The target was bacterial 2-C-methyl-D-erythritol 2,4-cyclodiphosphate synthase.

Target sequence: MAHSDGDVLLHALCDAMLGAAKMGDIGRHFPDTSSDYKNIDSKILLAQTNELIAAKNYRVGNLDVTVAAQQPKLKPFIPEMEETIARILGIDVDAVSIKATTTEQLGFEGREEGISVHAVVLLETLS

Starting nanobody, numbered sequentially rather than by an antibody scheme: QVQLQESGGGLVQAGGSLRLSCAASRSISSFNSMNWYRQPPGMQRELVATILRSGLTAYADSVKGRFTISRDRARNTVYLQMNSLKPEDTGVYYCNALELDLEEPVSLYYWGQGTQVTVSS

A model of the two together, with the target as the first chain:
């Protein structure tokens, strides 16, 4: 996935996974000096993040992502994104939910410049 | 101390193949991933392939279908088979190991010296 909006989504998901595992944020695990995580394919970043939480005996149980933008361009791509995420994480696609919404009056800022992604991840212990 | 030594780089014509090797001084099964990065001339280093502890692999879109990462646990060696090479694949290729320090936690990175790959048109 090379689209910048999809990259923001996948980065937010990785942060949520690490945070839920009490592993800090992306920067602790993909620092600029070792690798520039902004130059890493976001699908690879997700796969590596999933390996890290597995090392702490976690897997993703389900996840919920909300993308908020003035002009969300992601809606036609949501099913493909859900399937890609599910495949990388090794979970049922029914456990992956991505929603897009308009930021109509949030914060009284009517700019098209931003995208806000909120990711919530439920982790389960590996058996 | 972890030491990683790359080999197999060189000059090759477009369309050709090369196989890179990375010998590790410690069991490669102890790392969370083994990776190949490349640094094209005048650009920042980019991750091109990863093999996770589980054996799962992933690739950057630019090399998918042409490059294959694999490992030989008995020889403590990771490979990158590069086929259908293009001039754009020119760069220094680095072997990298990622190890999770569970006590912090934090990810630790170990780097090889790099091996030059030059693809002529």
């Amino acid at each position: 996935m090379a689209h910048s909006d999809g990259d923001v989504l996948l980065h937010a998901l990785c942060d949520a996974m690490l945070g839920a595992a009490k592993m800090g944020d992306i920067g602790r695990h993909f620092p600029d000096t070792s690798s520039d995580y902004k130059n890493i394919d976001s699908k690879i970043l997700l796969a590596q993040t999933n390996e890290l939480i597995a090392a702490k005996n976690y897997r993703v149980g389900n996840l919920d992502v909300t993308v908020a933008a003035q002009q969300p361009k992601l809606k036609p791509f949501i099913p493909e994104m859900e399937e890609t995420i599910a495949r990388i994480l090794g979970i049922d696609v029914d456990a992956v939910s991505i929603k897009a919404t308009t930021t109509e009056q949030l914060g009284f800022e009517g700019r098209e410049e931003g995208i806000s992604v909120h990711a919530v991840v439920l982790l389960e212990t590996l058996s | 101390q972890v030491q990683l030594q790359e080999s197999g780089g060189g000059l090759v014509q477009a369309g050709g193949s090369l196989r890179l090797s990375c010998a590790a001084s410690r069991s490669i099964s102890s790392f969370n991933s083994m990776n190949w990065y490349r640094q094209p001339p005048g650009m920042q280093r980019e991750l091109v392939a990863t093999i996770l502890r589980s054996g799962l692999t992933a690739y950057a879109d630019s090399v998918k279908g042409r490059f294959t990462i694999s490992r030989d646990r008995a020889r403590n060696t990771v490979y990158l088979q590069m086929n259908s090479l293009k001039p754009e694949d020119t760069g220094v290729y680095y072997c990298n190991a990622l190890e999770l320090d569970l006590e912090e936690p934090v990810s630790l990175y170990y780097w090889g010296q790099g091996t030059q790959v030059t693809v002529s048109s």

All structures and binding outcomes here were computational predictions, and none was measured.

The first variant, Arg53Asn + Pro105Ile + Ser107Met + Tyr109Trp, was predicted to be severely damaging. In the starting binder, Arg53 in CDR2 only grazed target Glu51, but the three CDR3 residues were closely engaged. Pro105 lay against target Met23 and made a backbone hydrogen bond to target Arg28, while Ser107 and Tyr109 both hydrogen-bonded to target His29. The variant could not be placed reliably on the target, so its contacts were unknown. Larger side chains may have disrupted this close fit. The starting sequence remained the working design.

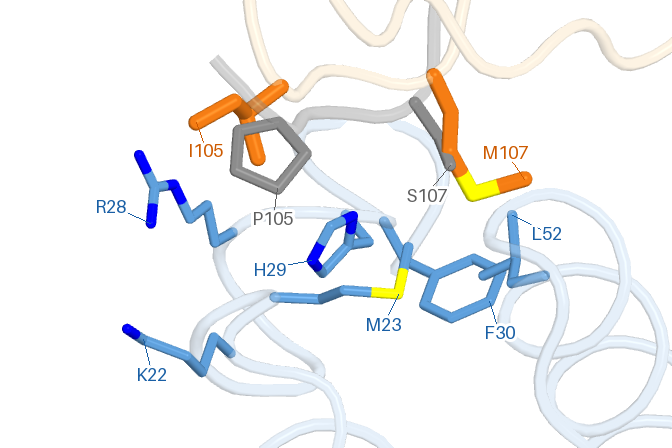
Pro105Ile and Ser107Met near target Met23, Arg28 and His29, with old side chains gray, new ones orange and target residues blue. Throughout, dashed lines are the polar contacts of just the one model drawn; the description keeps to bonds found in a majority of the models.

Asn32Ala + Ser107His was expected to hurt badly. Asn32, in CDR1, had rested against the target helix bearing Glu51 and Leu52. Alanine removed its amide, while histidine put a ring where the small Ser107 hydroxyl had met target His29. No dependable complex emerged, and either substitution could have been responsible.

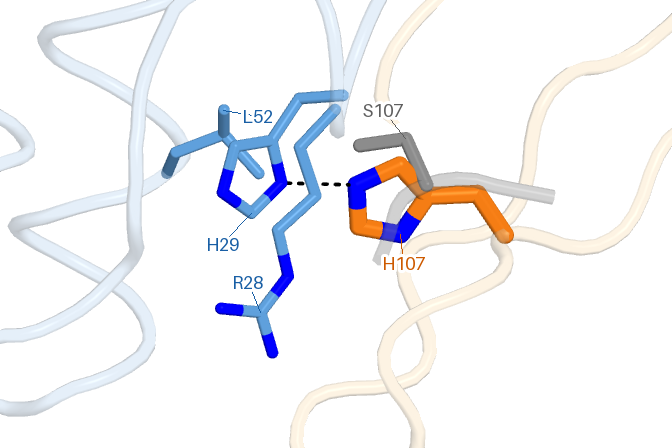
Ser107His beside target Arg28, His29 and Leu52.

With Leu52Thr + Tyr109Asp, the modelled interaction got much weaker. The binder's Leu52, in CDR2, had covered target Ala47, Gln48 and Glu51, and Tyr109 had lain against target His29 and Pro31. Both replacements were smaller and more polar, so lost nonpolar packing was a plausible cause, although the predicted arrangement was too uncertain to show it.

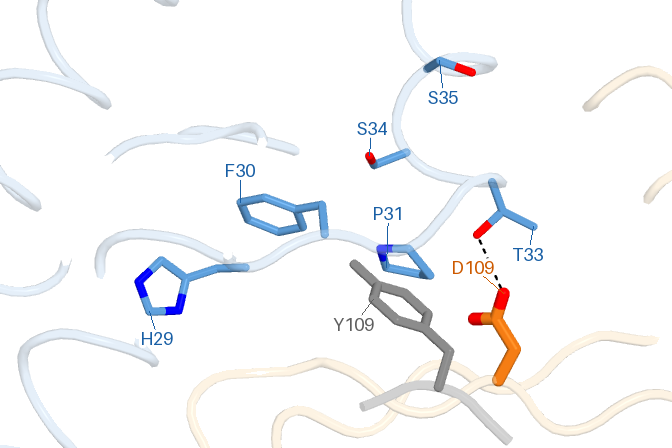
Tyr109Asp beside target His29, Phe30 and Pro31.

Arg53Ser + Ala58Lys + Asp101Glu + Pro105Asp was far less likely to bind, by the model. Arg53 and Ala58 in CDR2 had only brushed target Glu51 and Ile44, respectively, and Asp101 in CDR3 had no consistent partner. The variant lacked a trustworthy placement. One possible reason was that Lys58 and Asp105 brought charges to sites facing target Ile44 and Met23, since burying a charge against nonpolar groups is costly.

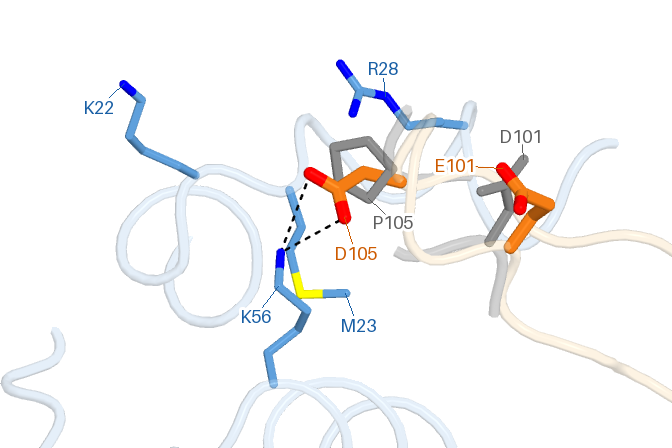
Pro105Asp and Asp101Glu with target Lys22, Met23, Arg28 and Lys56.

The combination Leu52Ile + Arg53Ser + Leu102Met + Tyr109Asn was predicted to be harmful. Ile52 kept leucine's partners, Ser53 gained a hydrogen bond to target Glu51, and Met102 in CDR3 reached target Ala55 as well as Lys56. Binder Leu98 also settled against target Phe30. However, Asn109 retained target Pro31 but lost His29, and the hydrogen bonds from binder Pro105 to target Arg28 and from binder Gln44 to target Asn39 disappeared. The losses around CDR3 may have outweighed the gains.

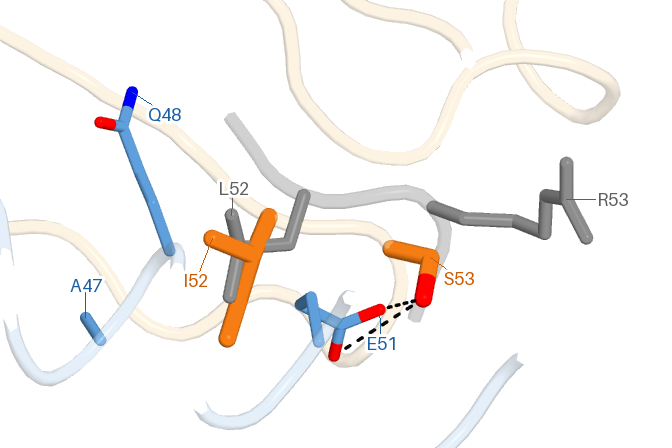
Leu52Ile and Arg53Ser beside target Ala47, Gln48 and Glu51.

Asn32Ser + Pro105Asp + Ser107Ala + Tyr109Ala made the modelled interaction far weaker. The alanines removed the hydroxyl and the aromatic side chain that had held target His29, aspartate replaced the proline beside target Met23, and serine shortened the residue facing target Glu51. No clear binding mode survived, possibly because so much of the CDR3 contact surface changed at once.

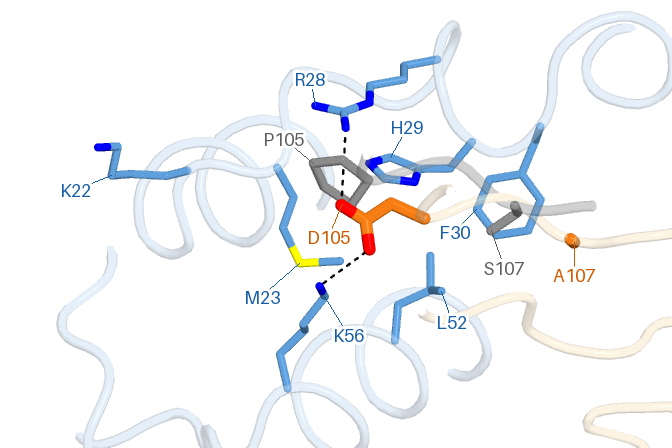
Pro105Asp and Ser107Ala near target Met23, Arg28 and His29.

Ser33Ala + Leu102Glu was predicted to be advantageous. Position 33, in CDR1, skimmed target Gln48 both before and after. Leu102 had leaned on target Lys56, whereas Glu102 had no persistent contact. Elsewhere, binder Asn32 gained a hydrogen bond to target Glu51 and binder Leu100 picked up target Lys56, while binder Gln44 lost its bond to target Asn39. Glutamate may have suited an exposed site near a lysine, but the substituted residues' own contacts did not explain the gain. This variant became the working design.

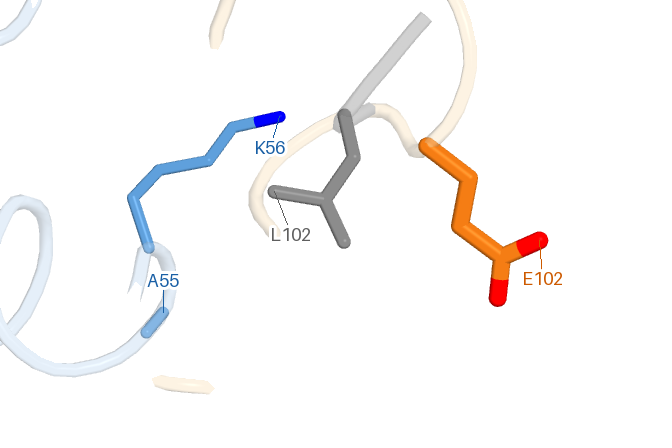
Leu102Glu beside target Ala55 and Lys56.

On that background, Pro105Gln + Val106Pro was expected to hurt greatly. Pro105 had contacted target Met23, with its backbone now bonded to target His29, and Val106 had lightly touched target Arg28 and His29. Proline restricts the backbone and lacks an amide hydrogen, so moving it along by one residue may have reshaped CDR3. There was no reliable structure against which to check this.

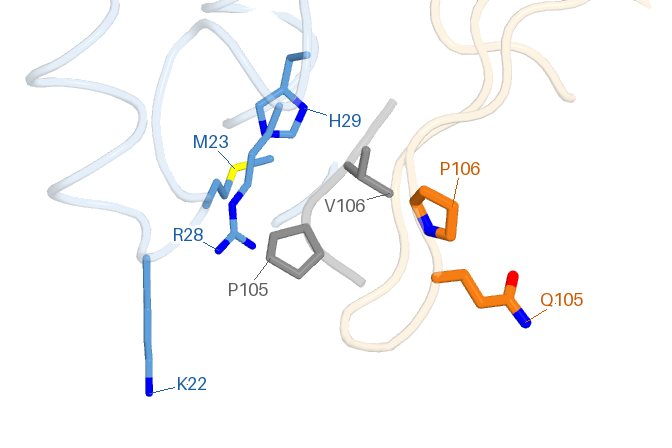
Pro105Gln and Val106Pro, overlaid on the earlier design's pose, near target Met23, Arg28 and His29.

Leu100Trp + Ser107Gln left the nanobody much less likely to bind, by the model. Leu100 in CDR3 had nestled among target Met23, Leu52 and Lys56. Ser107 had paired backbone to backbone with target Arg28 and hydrogen-bonded to target His29. Both replacements were larger, which suggested crowding, though the variant's position on the target was unresolved.

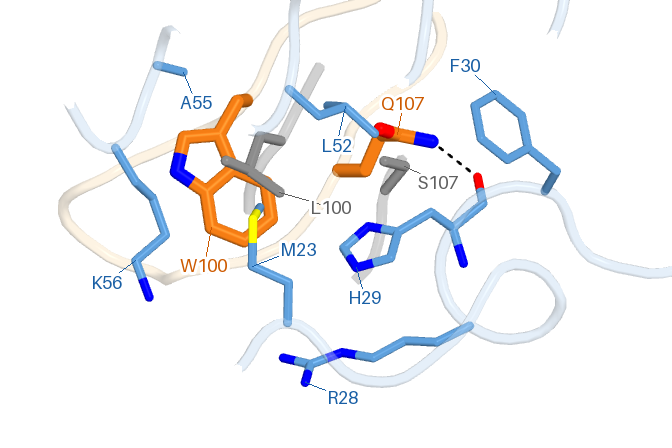
Leu100Trp and Ser107Gln among target Met23, Arg28, His29, Leu52 and Lys56.

Leu98Gln + Glu99Leu + Pro105Asn + Tyr109Phe, all in CDR3, was predicted to be damaging. Gln98 traded faint contacts with target Phe30, Gln48 and Leu52 for a hydrogen bond to the target His29 backbone, and position 99 stayed unengaged. Asn105 kept target Met23 and added hydrogen bonds to target Lys56 and the Lys22 backbone. Phe109 preserved ring packing but, lacking a hydroxyl, lost the bond to the target His29 backbone. Binder Ser54 replaced Asn32 in hydrogen-bonding to target Glu51, and the salt bridge from binder Asp61 to target Lys43 broke. New hydrogen bonds were thus no guarantee of a better prediction.

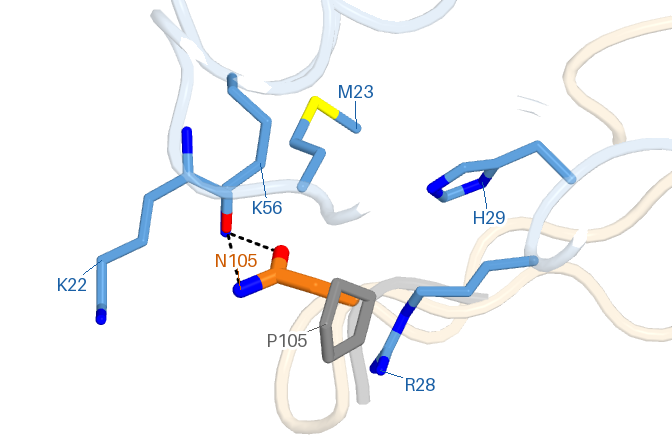
Pro105Asn with target Lys22, Met23, Arg28, His29 and Lys56.

After Asn32Arg + Arg53His, the modelled interaction got weaker. In the working design, target Glu51 had received both a hydrogen bond from Asn32 and a salt bridge from Arg53. Arg32 formed its own salt bridge there and lay against target Leu52 and Ala55, but His53 scarcely reached the glutamate. Moving the positive charge from CDR2 to CDR1 apparently did not make up for the original pair.

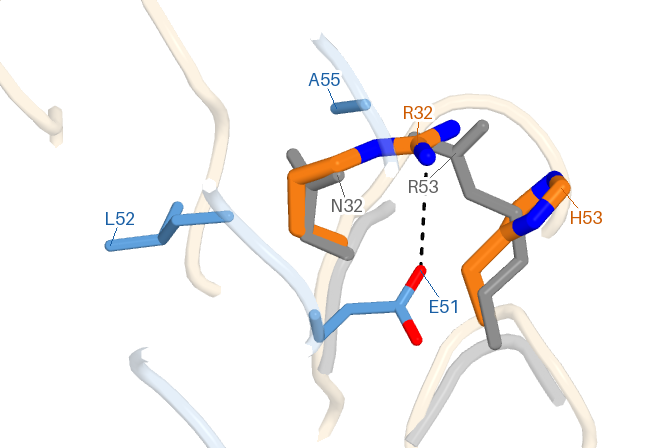
Arg32 and His53, from Asn32Arg + Arg53His, beside target Glu51, Leu52 and Ala55.

Asn35Asp + Thr50Ser + Ser54Asp + Ser107His was predicted to be very harmful. Asn35 in CDR1 and Thr50 in CDR2 had both hydrogen-bonded to target Gln48, with Thr50 also touching target Ile44. Ser54 in CDR2 had been at the edge of target Glu51. The model found no convincing complex. Repulsion between Asp54 and that glutamate, the missing threonine methyl and the bulk of His107 were all possible causes.

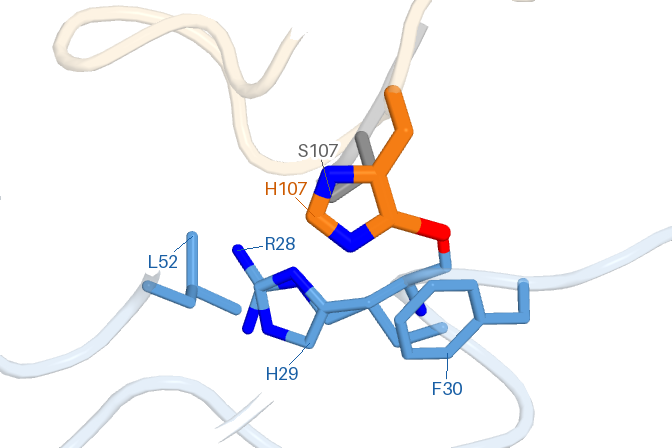
Ser107His near target Arg28, His29 and Phe30.

Leu52Ile + Ser54Asn + Leu100Tyr + Ser107Ala was expected to hurt severely. With no secure placement for the variant, only earlier structures offered clues. Binder Ile52 had previously preserved the contacts with target Ala47, Gln48 and Glu51, and Ser54 had been peripheral. Suspicion therefore fell more on CDR3, where tyrosine enlarged the residue between target Met23 and Leu52, and alanine removed the hydroxyl facing target His29.

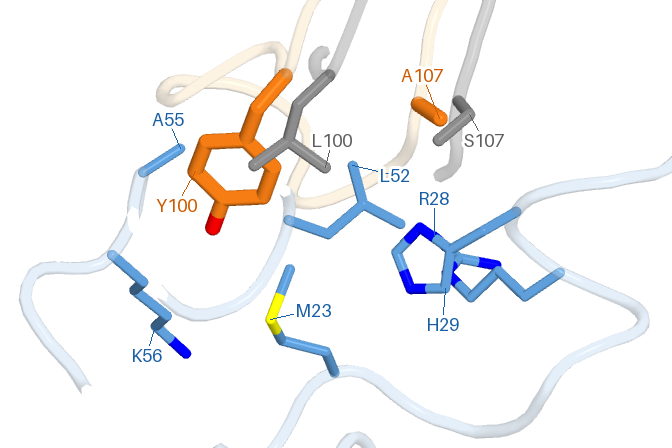
Leu100Tyr and Ser107Ala among target Met23, His29, Leu52 and Lys56.

Ala58Met + Leu98Met + Pro105Asn + Val106Tyr was expected to help. In CDR2, Ala58 had reached only target Ile44, whereas Met58 spread across target Lys43, Ile44, Ala47 and Ile88. In CDR3, Met98 firmed up marginal contacts with target Gln48 and Leu52, and Tyr106 did likewise with target Arg28. Asn105 stayed against target Met23, bonded to target Lys56 and the Lys22 backbone, and used its own backbone to hold target Arg28.

The binder's framework also engaged a target loop, with Gln44 meeting target Tyr37 and Lys38 and Arg45 resting on that tyrosine, although binder Asp61 lost its salt bridge to target Lys43. Flexible methionines plausibly filled loosely packed space, but no single substitution could be credited, and Asn105 had also appeared in a variant that fared worse. All four were carried into the working design.

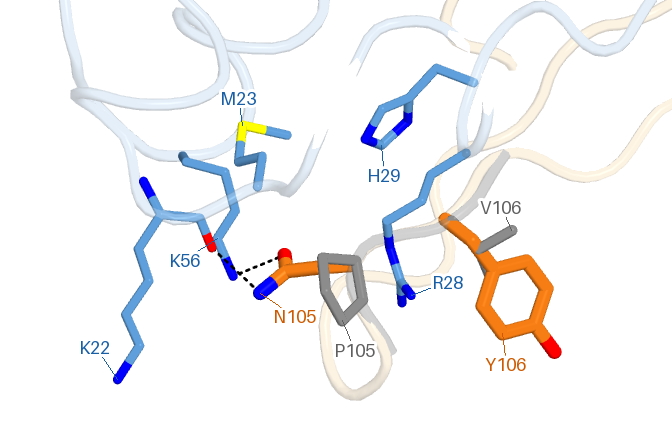
Pro105Asn and Val106Tyr beside target Lys22, Met23, Arg28 and Lys56.

Asn32Ile + Thr57Ile was predicted to be tolerated, with essentially no net change. Ile32 gave up the hydrogen bond to target Glu51 but lay against target Glu51 and Leu52, and position 57 in CDR2 had no steady partner either way. Binder Arg53 and Ser54 added contacts with the glutamate, perhaps compensating, while binder Thr50 slipped off target Ile44. The substitutions were not kept.

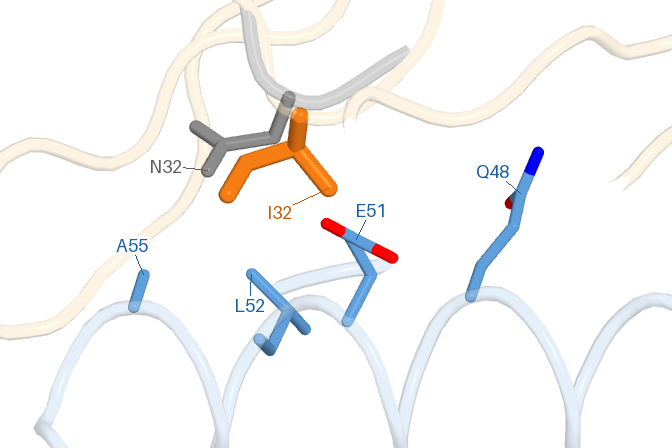
Asn32Ile beside target Gln48, Glu51, Leu52 and Ala55.

With Ala33Val + Asn35Asp + Leu100Arg + Tyr109Met, the modelled interaction became much weaker. CDR1 appeared to cope, as Val33 made fuller contact with target Gln48 and Asp35 kept the hydrogen bond to it. In CDR3, Arg100 retained target Met23 and Lys56 but lost Leu52, and Met109 lost target His29 and only grazed Pro31. Binder Gln44 also released target Tyr37 and Lys38, and binder Met58 left target Ile88. A charge at a largely nonpolar site and the missing tyrosine ring were the likeliest explanations.

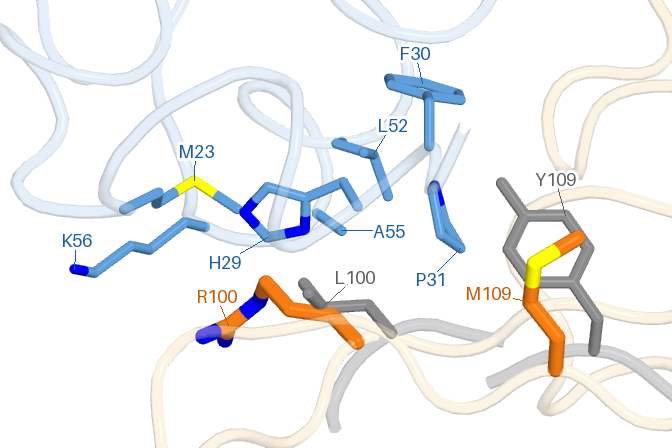
Leu100Arg and Tyr109Met with target Met23, His29, Pro31, Leu52 and Lys56.

The CDR2 pair Arg53Lys + Leu56Met was predicted to be harmless but brought no advantage. Despite keeping the positive charge, Lys53 lost the salt bridge to target Glu51. Met56 reached target Ile88, where leucine had merely brushed target Ala47, and binder Asn105 lost its bond to the target Lys22 backbone. Gains and losses seemingly cancelled, and the working design stayed unchanged.

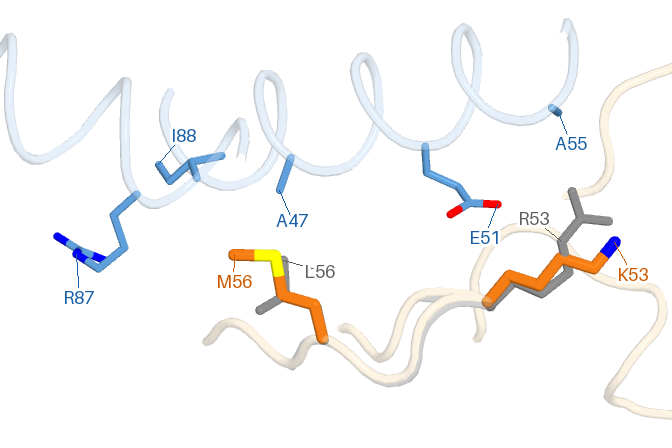
Leu56Met and Arg53Lys near target Ala47, Glu51 and Ile88.

The best design overall carried Ser33Ala + Ala58Met + Leu98Met + Leu102Glu + Pro105Asn + Val106Tyr. Its interface was confidently predicted, and by the model it was far more likely to bind than the starting nanobody.

Final sequence: QVQLQESGGGLVQAGGSLRLSCAASRSISSFNAMNWYRQPPGMQRELVATILRSGLTMYADSVKGRFTISRDRARNTVYLQMNSLKPEDTGVYYCNAMELDEEENYSLYYWGQGTQVTVSS

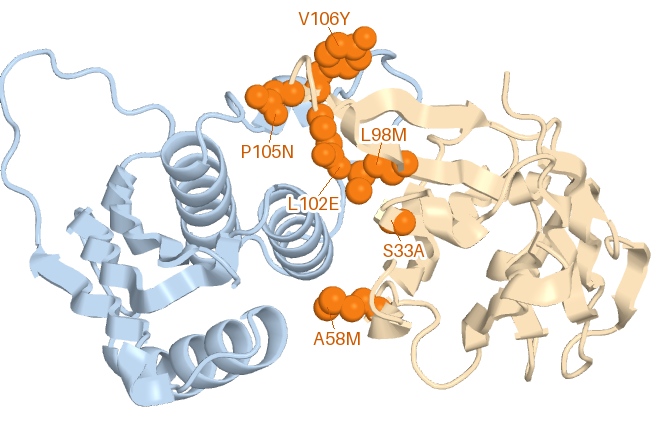
The whole final complex, with the target pale blue, the binder pale orange and side chains that differ from the start as orange spheres.

The predictions favored a CDR3 fitted closely around target Met23, Arg28, His29 and Pro31. That meant a small hydroxyl side chain at binder position 107, a tyrosine offering both ring and hydroxyl at 109, and a medium-sized aliphatic residue at 100. Every variant that altered Ser107, Tyr109 or Leu100 fared worse, although none altered them alone. Position 105 accommodated proline or asparagine, the latter alongside Tyr106 in the best design.

Along the target helix from Lys43 to Lys56, the predictions favored polar partners for polar residues: binder Asn35 and Thr50 for target Gln48, and binder Asn32 and Arg53 for target Glu51, with some latitude at those last two positions. Nonpolar packing came from binder Leu47, Leu52, Met58 and Met98, while framework residues 44 to 46 held the target loop around Tyr37 and Lys38. Binder Ala33 and Glu102 were favored as a pair, for reasons that remained unclear. Judging from the combined substitutions, the changes to avoid were aromatic bulk or positive charge at binder position 100, aspartate at 105, a proline shifted to 106, and any replacement that disturbed the hold of Ser107 and Tyr109 on target His29.